The target here is a DUF2384 domain-containing protein from Stappiaceae, and the 70 residues below may be just one domain of it. The "DUF" label marks a family that was named before its function was known.

Target sequence: MTTSQADSDLFWNHVRAVGRRLEAHFRPEKSMEWVCTPHPELGNRAPAALVAQGRVELVLELIDKMDERS

The site is mostly helical, with a short loop at F26 and R27. Its middle is greasy, lined by W12, V15, V18, L22, M32, V35, A48 and A52, while charged residues such as D9, R16, R20, E23 and E29 sit among and around them. A binder therefore has to cover hydrophobic surface and also satisfy polar groups.

The binder is a nanobody, a single antibody domain that reaches its target mainly through three loops, CDR1, CDR2 and CDR3. Its residues are numbered straight along the chain shown, not by an antibody scheme.

Starting nanobody: QVQLVESGGGSVQAGGSLRLSCAASGRTSSIWLMAWFRQAPGKERENVAVIITGSTVTYYAESVKGRFTISRDNAKNTVYLQMNSLKPEDTAVYYCAADPVFGSDSTSINDFQYWGQGTQVTVSS

The predicted pose of the binder on its target:
């Protein structure tokens, strides 16, 4: 595995992890919209952009709060 | 349930450009990730670029950053790879891959669920 391949595995594995967490909250189309939409709780950044920047933990933390409210 | 068909491969001289297309059909409404991979003879398959559908969020391998651009036409369920400033080391079979938003809880989390058959790109000096 090359360095490029390892980096790619981290990115889409994190996207998949976010998607799995959103399954309890949204249908697939809404989940896709959610990750692409800026959120005030994330400083008006889209979850997908945070995942691409290596900050998936912030997105997962937000979903944890959604789980608690459900 | 999803079929992927690549096109646009061919031969080009170093410094040239090619645009690959990947048409997705079938149950495409839940496809979240689309990507290009490539495999050169005697080497392991490697990811080239990934796009999250419905967004501008992309990821590129370092070896192609600044030269390749992945994009998607949501209306046609088609993903493109614009390859500029091609080098002989870009010679490979290029594969389109896709993964659904809720299909990734399998034990094969490092692989995409759907793959095309590949298209050859050859870059000569």
């Amino acid at each position: 595995m090359t360095t490029s391949q390892a980096d790619s595995d981290l990115f889409w594995n994190h996207v998949r992890a976010v998607g799995r967490r959103l399954e309890a909250h949204f249908r697939p189309e809404k989940s896709m919209e959610w990750v692409c939409t800026p959120h005030p709780e994330l400083g008006n950044r889209a979850p997908a952009a945070l995942v691409a920047q290596g900050r998936v933990e912030l997105v997962l933390e937000l979903i944890d709060k959604m789980d608690e409210r459900s | 349930q999803v079929q992927l068909v690549e096109s646009g491969g061919g031969s080009v001289q170093a410094g040239g450009s090619l645009r690959l297309s990947c048409a997705a059909s079938g149950r495409t409404s839940s496809i979240w990730l689309m990507a290009w991979f490539r495999q050169a003879p005697g080497k392991e398959r490697e990811n080239v670029a990934v796009i999250i559908t419905g967004s501008t969020v992309t990821y590129y391998a370092e070896s192609v950053k600044g030269r390749f651009t992945i994009s998607r036409d949501n209306a046609k369920n088609t993903v493109y790879l614009q390859m500029n400033s091609l080098k002989p080391e870009d010679t490979a079979v290029y594969y389109c891959a896709a993964d659904p938003v809720f299909g990734s809880d399998s034990t094969s989390i490092n692989d995409f669920q759907y793959w095309g058959q590949g298209t050859q790109v050859t870059v000569s000096s």

In the starting model, W32 and L33 of CDR1 and V50, I52, V57 and Y59 of CDR2 covered the greasy helices. In CDR3, F102 sat near the F26–R27 loop and D99 formed a salt bridge with target R16. Each variant below was compared with the baseline, meaning the best design so far. Structures and binding changes alike were computed by a model that scores predicted interfaces; nothing was measured.

The first variant was F102Y, in CDR3. Computed F102Y vs. the starting design: flat for binding, so the baseline stayed put. F102 had rested against target G19, E23, R27 and P28. Y102 kept those contacts, added L22 and S31, and its side chain hydrogen-bonded to S31 and to the backbone of F26 and R27. Tyrosine is phenylalanine plus a hydroxyl, and the new polar contacts may simply have been offset by the cost of stripping water from that group.

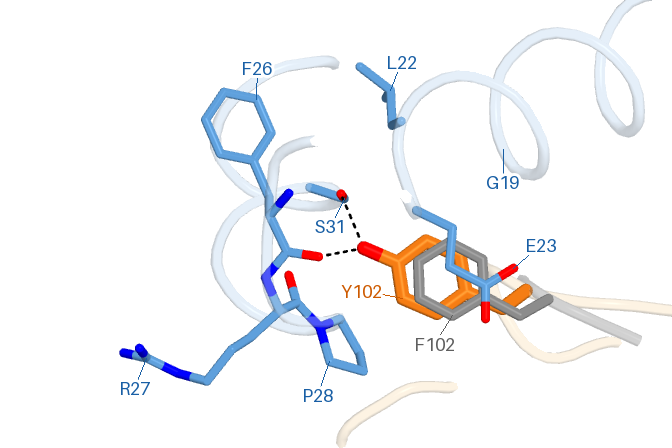
F102Y, with the old side chain in gray, the new one in orange and target residues including G19, E23, R27 and S31 in blue. These views use one predicted model apiece and draw its polar contacts as dashes; some don't hold up in repeat predictions, and the text doesn't count them.

Next door in CDR3, the swap was V101I. If V101I is made, binding to the target is likely to be better, and the swap was carried forward. V101 had touched only target P28. I101 also reached G19, S31, M32 and V35, while the modelled pose shifted and W32 gained a hydrogen bond to the backbone of V15. Isoleucine is slightly larger than valine and just as greasy, which probably let it cover more of this hydrophobic patch.

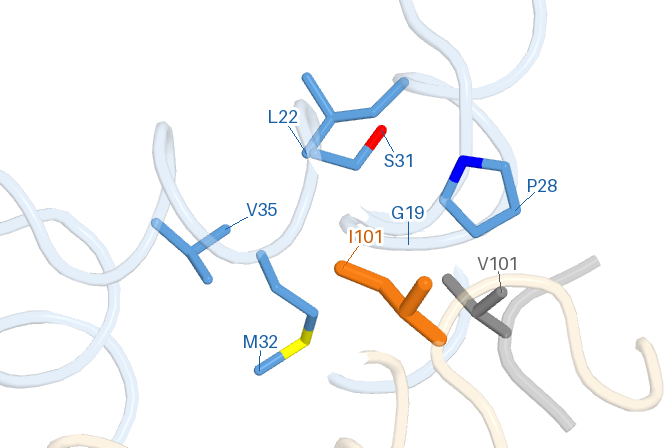
V101I beside target residues G19, L22, P28, S31, M32 and V35.

In CDR1, the next variant carried L33I. If this binder is edited by L33I, it is predicted to bind the target far less strongly, so the baseline kept its leucine. L33 had sat against target W12; for I33 the model could not settle on a reliable placement. The two side chains are equally greasy but branch at different points, so shape is the likelier problem, though without a trustworthy pose that remains a guess.

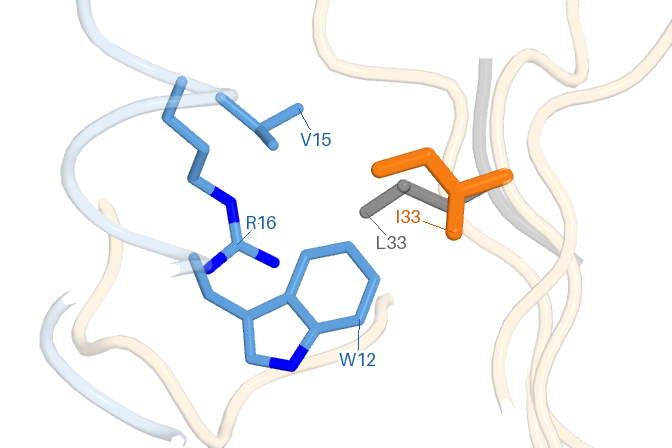
L33I near target residues W12, V15 and R16.

S30G came next, also in CDR1. Computed S30G vs. the baseline: negative for binding, and it was not kept. S30 had touched target P28, whereas G30 made no lasting contact with the target. The pose moved too, and W32 lost its hydrogen bond to the backbone of V15. Glycine has no side chain and loosens a loop, which may explain both changes.

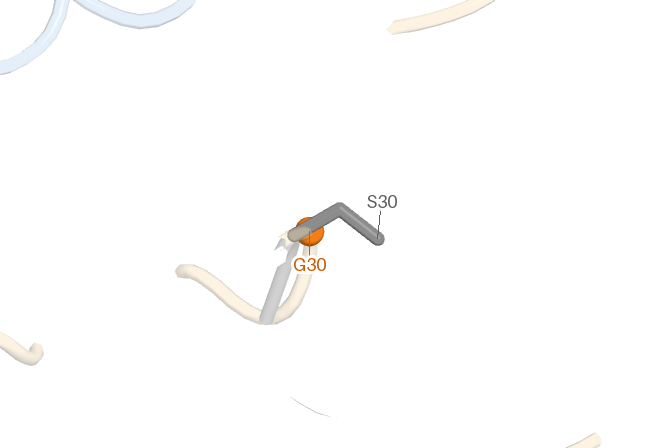
S30G, with the old binder laid onto the new pose; no target residue is close enough to be drawn.

The same position was then given a large side chain, S30R. If S30R is made, binding to the target is likely to be poorer, so S30 stayed. R30 still lay against target P28, but the pose shifted, and W32 lost its contacts with M32 and A48 along with its hydrogen bond to V15's backbone. Arginine is long and charged, and it gained no acidic partner here to repay its bulk.

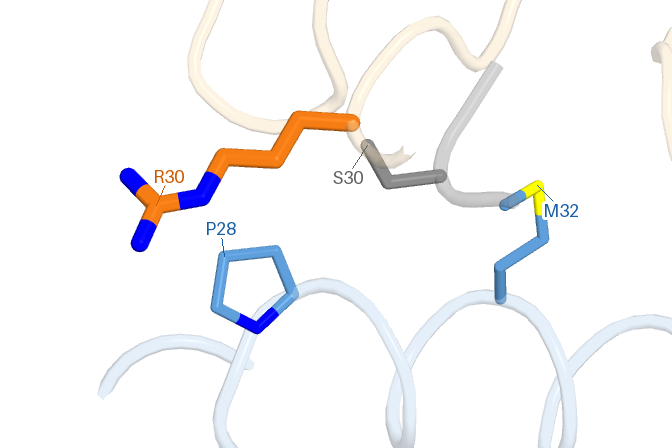
S30R near target residues P28 and M32.

In CDR3, the next swap was G103D. If this binder is edited by G103D, it is expected to bind the target less strongly, and the baseline was unchanged. G103 had only grazed target R20, and D103 lost even that. An acid near an arginine sounds promising, but no salt bridge appeared in the model. The pose shifted instead, perhaps because aspartate is bulkier and less flexible than glycine.

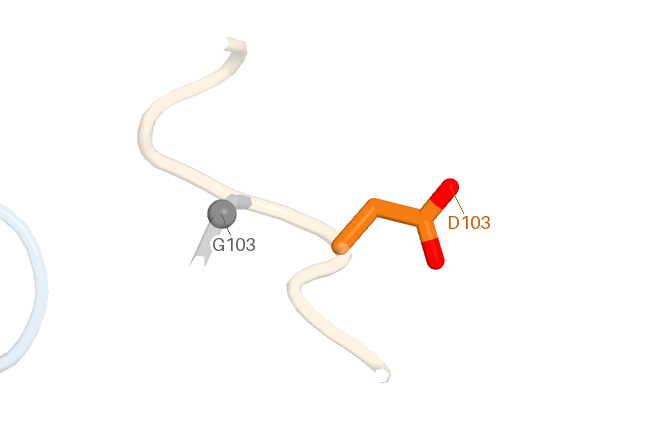
G103D, with the old binder laid onto the new pose; no target residue is close enough to be drawn.

S29A, in CDR1, was tried next. Computed S29A vs. the baseline: flat for binding, so S29 was retained. Both serine and alanine made only slight contact with target E29 and M32. Elsewhere, Y59 lost its contact with F11 and its hydrogen bond to the backbone of A52, yet the prediction hardly moved. The serine's hydroxyl seems to have contributed little in this pose.

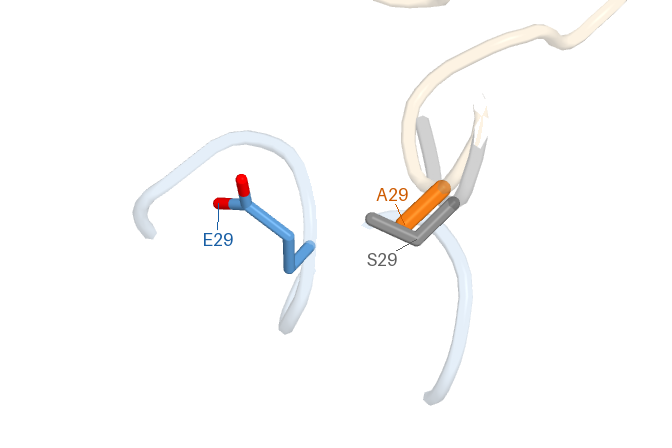
S29A beside target residue E29.

The next variant changed CDR2 with T58A. If T58A is made, binding to the target is likely to be better, and it joined V101I in the baseline. The contacts don't explain why. Neither T58 nor A58 touched the target steadily, and the one listed change was a loss, of I101's contact with G19. Any benefit may be indirect.

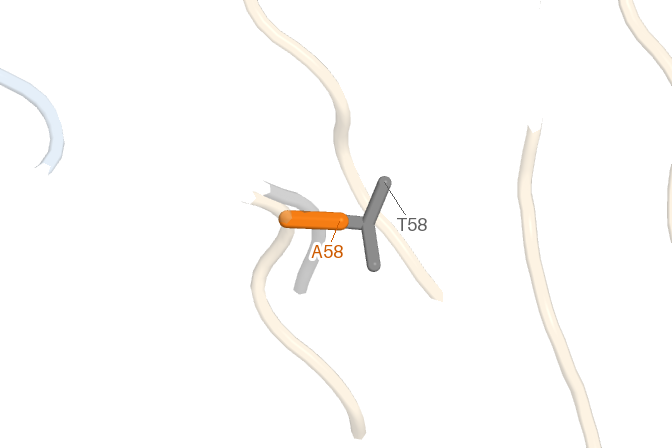
T58A, where no target residue is close enough to be drawn.

I109D followed, in CDR3. If this binder is edited by I109D, it is predicted to bind the target less strongly, so I109 stayed. I109 had rested against target W12. D109 hydrogen-bonded to W12 but also came close to D9, another negative charge, and the neighboring S108 lost its backbone hydrogen bond to R16. Trading a greasy contact for repulsion between like charges is a plausible reason for the decline.

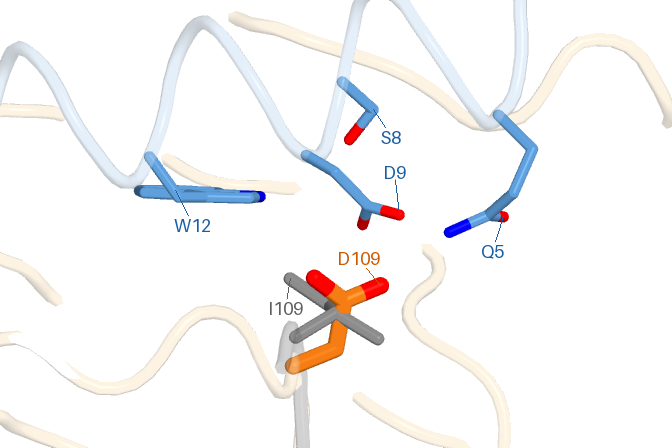
I109D near target residues Q5, S8, D9 and W12.

S30R then came up again, this time on a baseline that included T58A. Computed S30R vs. the baseline: strongly negative for binding, and S30 held its place. R30 again touched target P28, as the serine did. Around it, W32 lost A48, I52 lost A52 and T53 lost M32. The extra size and charge once more brought no new partner, which fits the earlier result at this position.

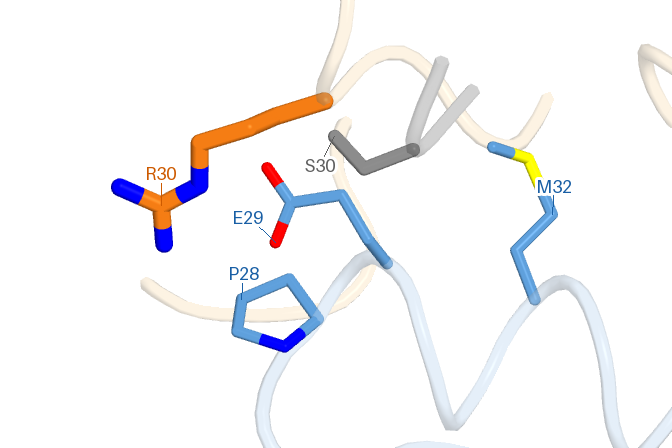
S30R on the updated baseline, near target residues P28, E29 and M32.

In CDR2, the next swap was Y59M. If Y59M is made, binding to the target is likely to be poorer, so the tyrosine was kept. Both Y59 and M59 sat against target F11, and I101 even regained its contact with G19. The contact list therefore doesn't account for the drop. Methionine is greasy but lacks tyrosine's aromatic ring and hydroxyl, and losing those may matter.

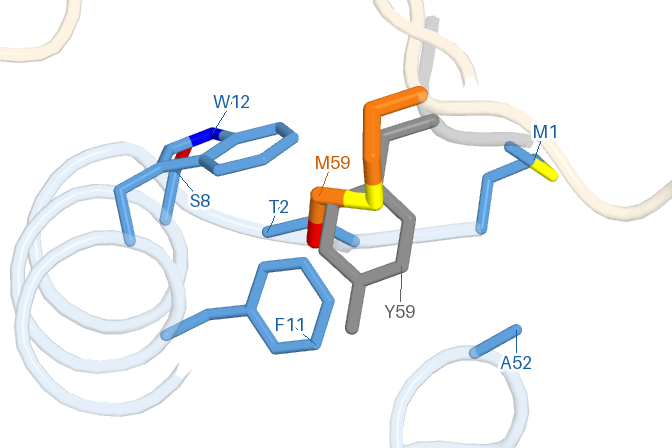
Y59M among target residues M1, T2, S8, F11, W12 and A52.

V57I, also in CDR2, came next. If this binder is edited by V57I, it is expected to bind the target much less strongly, and V57 was retained. V57 had contacted target A52, while I57 moved over to A48 and A49. In the same model W32 lost A48, I52 lost A52 and T53 lost M32. The extra bulk probably crowded a tight spot, even though it is the same valine-to-isoleucine change that was kept at 101.

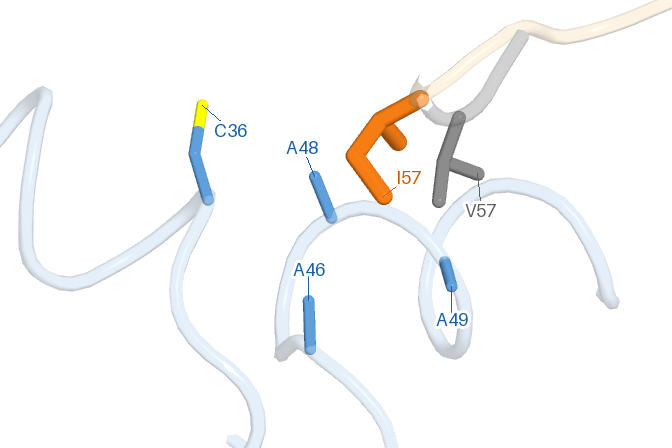
V57I, with the old binder laid onto the new pose, near target residues C36, A46, A48 and A49.

The next variant replaced CDR1's large aromatic residue, W32K. Computed W32K vs. the baseline: negative for binding, so W32 stayed. W32 had covered target V15, V18, M32, V35 and A48; K32 kept only M32, and the pose shifted. Lysine is charged and lacks the broad aromatic surface of tryptophan, so it is poorly suited to this greasy groove.

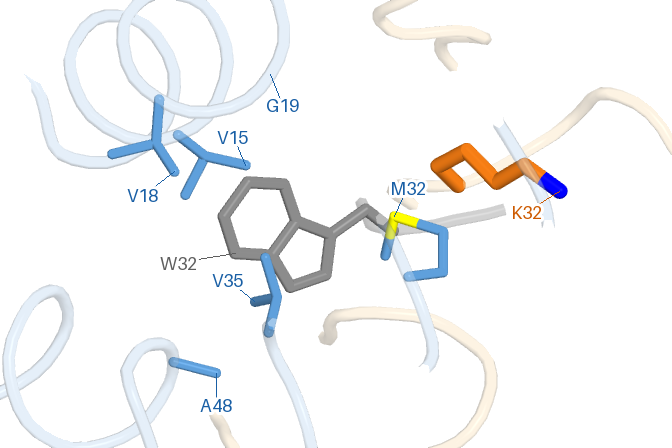
W32K among target residues V15, V18, G19, M32, V35 and A48.

F102L returned to CDR3. If F102L is made, binding to the target is likely to be much poorer, and F102 was kept. F102 had touched target G19, L22, E23, R27, P28 and S31, whereas L102 held on to only E23 and P28. Leucine is greasy but smaller and not aromatic, so it probably fills the space less well.

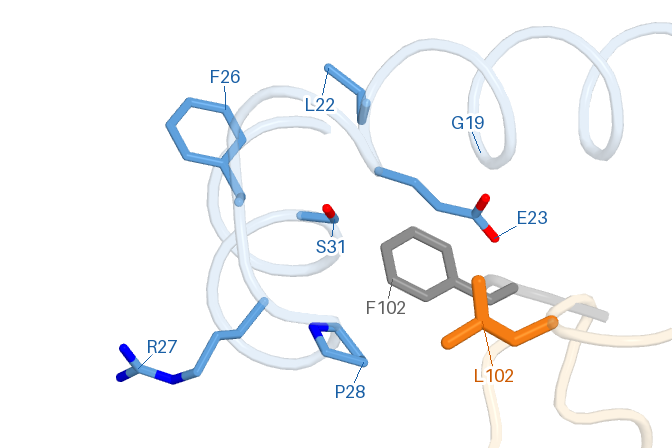
F102L among target residues G19, L22, E23, F26, R27, P28 and S31.

Further along CDR3, the swap was T107S. If this binder is edited by T107S, it is predicted to bind the target more strongly, and it was added to the baseline. T107 had touched target N13, and S107 touched both N13 and D9. Elsewhere, I101 regained G19 and the backbone of F102 hydrogen-bonded to R20, although W32 lost V35 and A48. Serine keeps the hydroxyl but drops a methyl group, which may allow a closer fit.

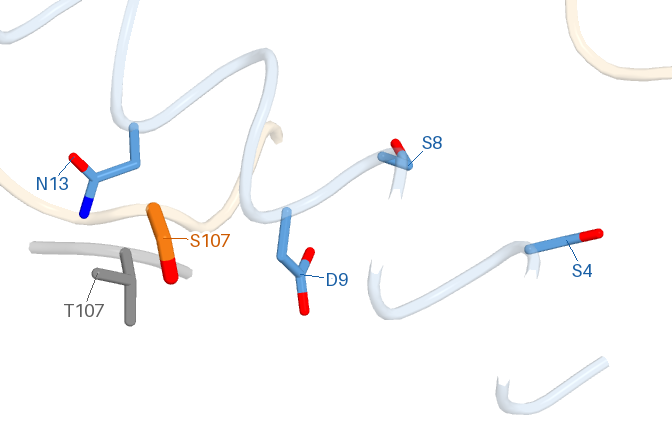
T107S near target residues S4, S8, D9 and N13.

With T107S in place, S30R was modelled once more. Computed S30R vs. the baseline: strongly negative for binding, and S30 remained. This time R30 had no lasting contact with the target, not even with P28. The pose shifted, W32 lost V18 and T53 lost M32. A long, charged side chain without a partner again looks like a burden here.

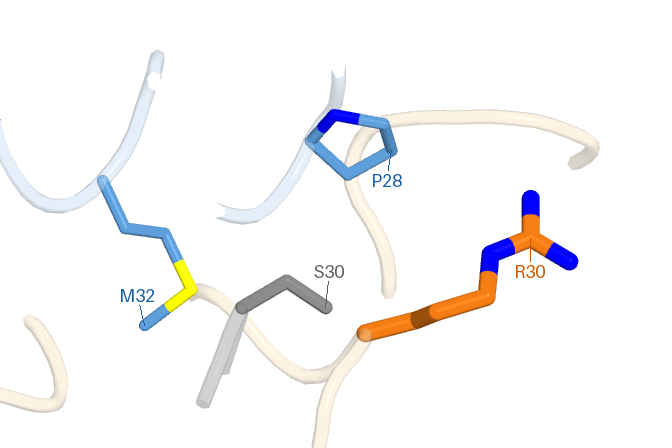
S30R on the baseline carrying T107S, near target residues P28 and M32.

F102Y was also revisited on this baseline. If F102Y is made, binding to the target is likely to be poorer, so the phenylalanine stayed. Y102 kept all six of F102's side-chain neighbors and again hydrogen-bonded to S31 and the backbone of F26 and R27. But the backbone hydrogen bonds from residues 102 and 103 to R20 disappeared. The hydroxyl's new bonds may not have made up for those.

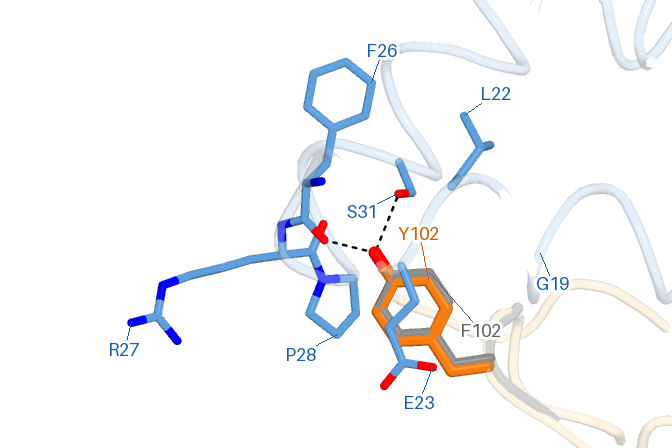
F102Y on the baseline carrying T107S, near target residues G19, L22, E23, F26, R27, P28 and S31.

The overall best design therefore carries V101I, T58A and T107S, and its predicted binding is far better than the starting nanobody's. The model is only moderately confident in this interface, and whether the design really binds is unknown.

Final nanobody: QVQLVESGGGSVQAGGSLRLSCAASGRTSSIWLMAWFRQAPGKERENVAVIITGSTVAYYAESVKGRFTISRDNAKNTVYLQMNSLKPEDTAVYYCAADPIFGSDSSSINDFQYWGQGTQVTVSS

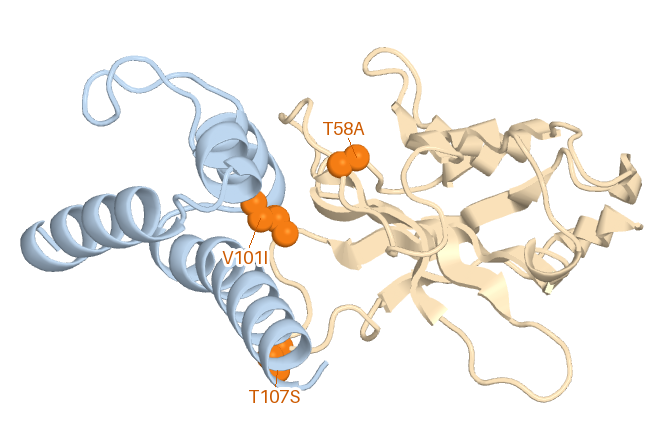
The whole final complex, with the target in pale blue, the binder in pale orange and the swapped side chains V101I, T58A and T107S as orange spheres.

What does this target want from a binder? Above all, the predictions favor greasy side chains of the right shape over its hydrophobic helices. Position 32 favors a broad aromatic such as tryptophan against V15, V18, G19 and M32, and lysine was a poor stand-in. Position 33 favors leucine against W12, and even isoleucine was predicted to be much worse. Position 101 favors isoleucine, which reaches G19, P28, S31, M32 and V35, but position 57 favors the smaller valine near A52. Extra bulk helps only where there is room.

Position 102 favors phenylalanine beside the F26–R27 loop. Leucine gave up too much contact, and tyrosine's hydroxyl was neutral at first and unfavorable later. Tyrosine at 59 was preferred to methionine, though the contacts don't show clearly why. Position 109 favors a greasy residue against W12, and an acid there sits too close to D9.

Small residues suit the edges. Serine at 30 was preferred to both glycine and arginine, glycine at 103 to aspartate, and serine at 107 to threonine. Position 29 tolerated either serine or alanine. Alanine at 58 was favored for reasons the contacts leave open. D99's salt bridge with R16 persists in the final model, but no variant tested it. The main things to avoid are charge in the greasy groove, acids near D9, and long side chains at position 30.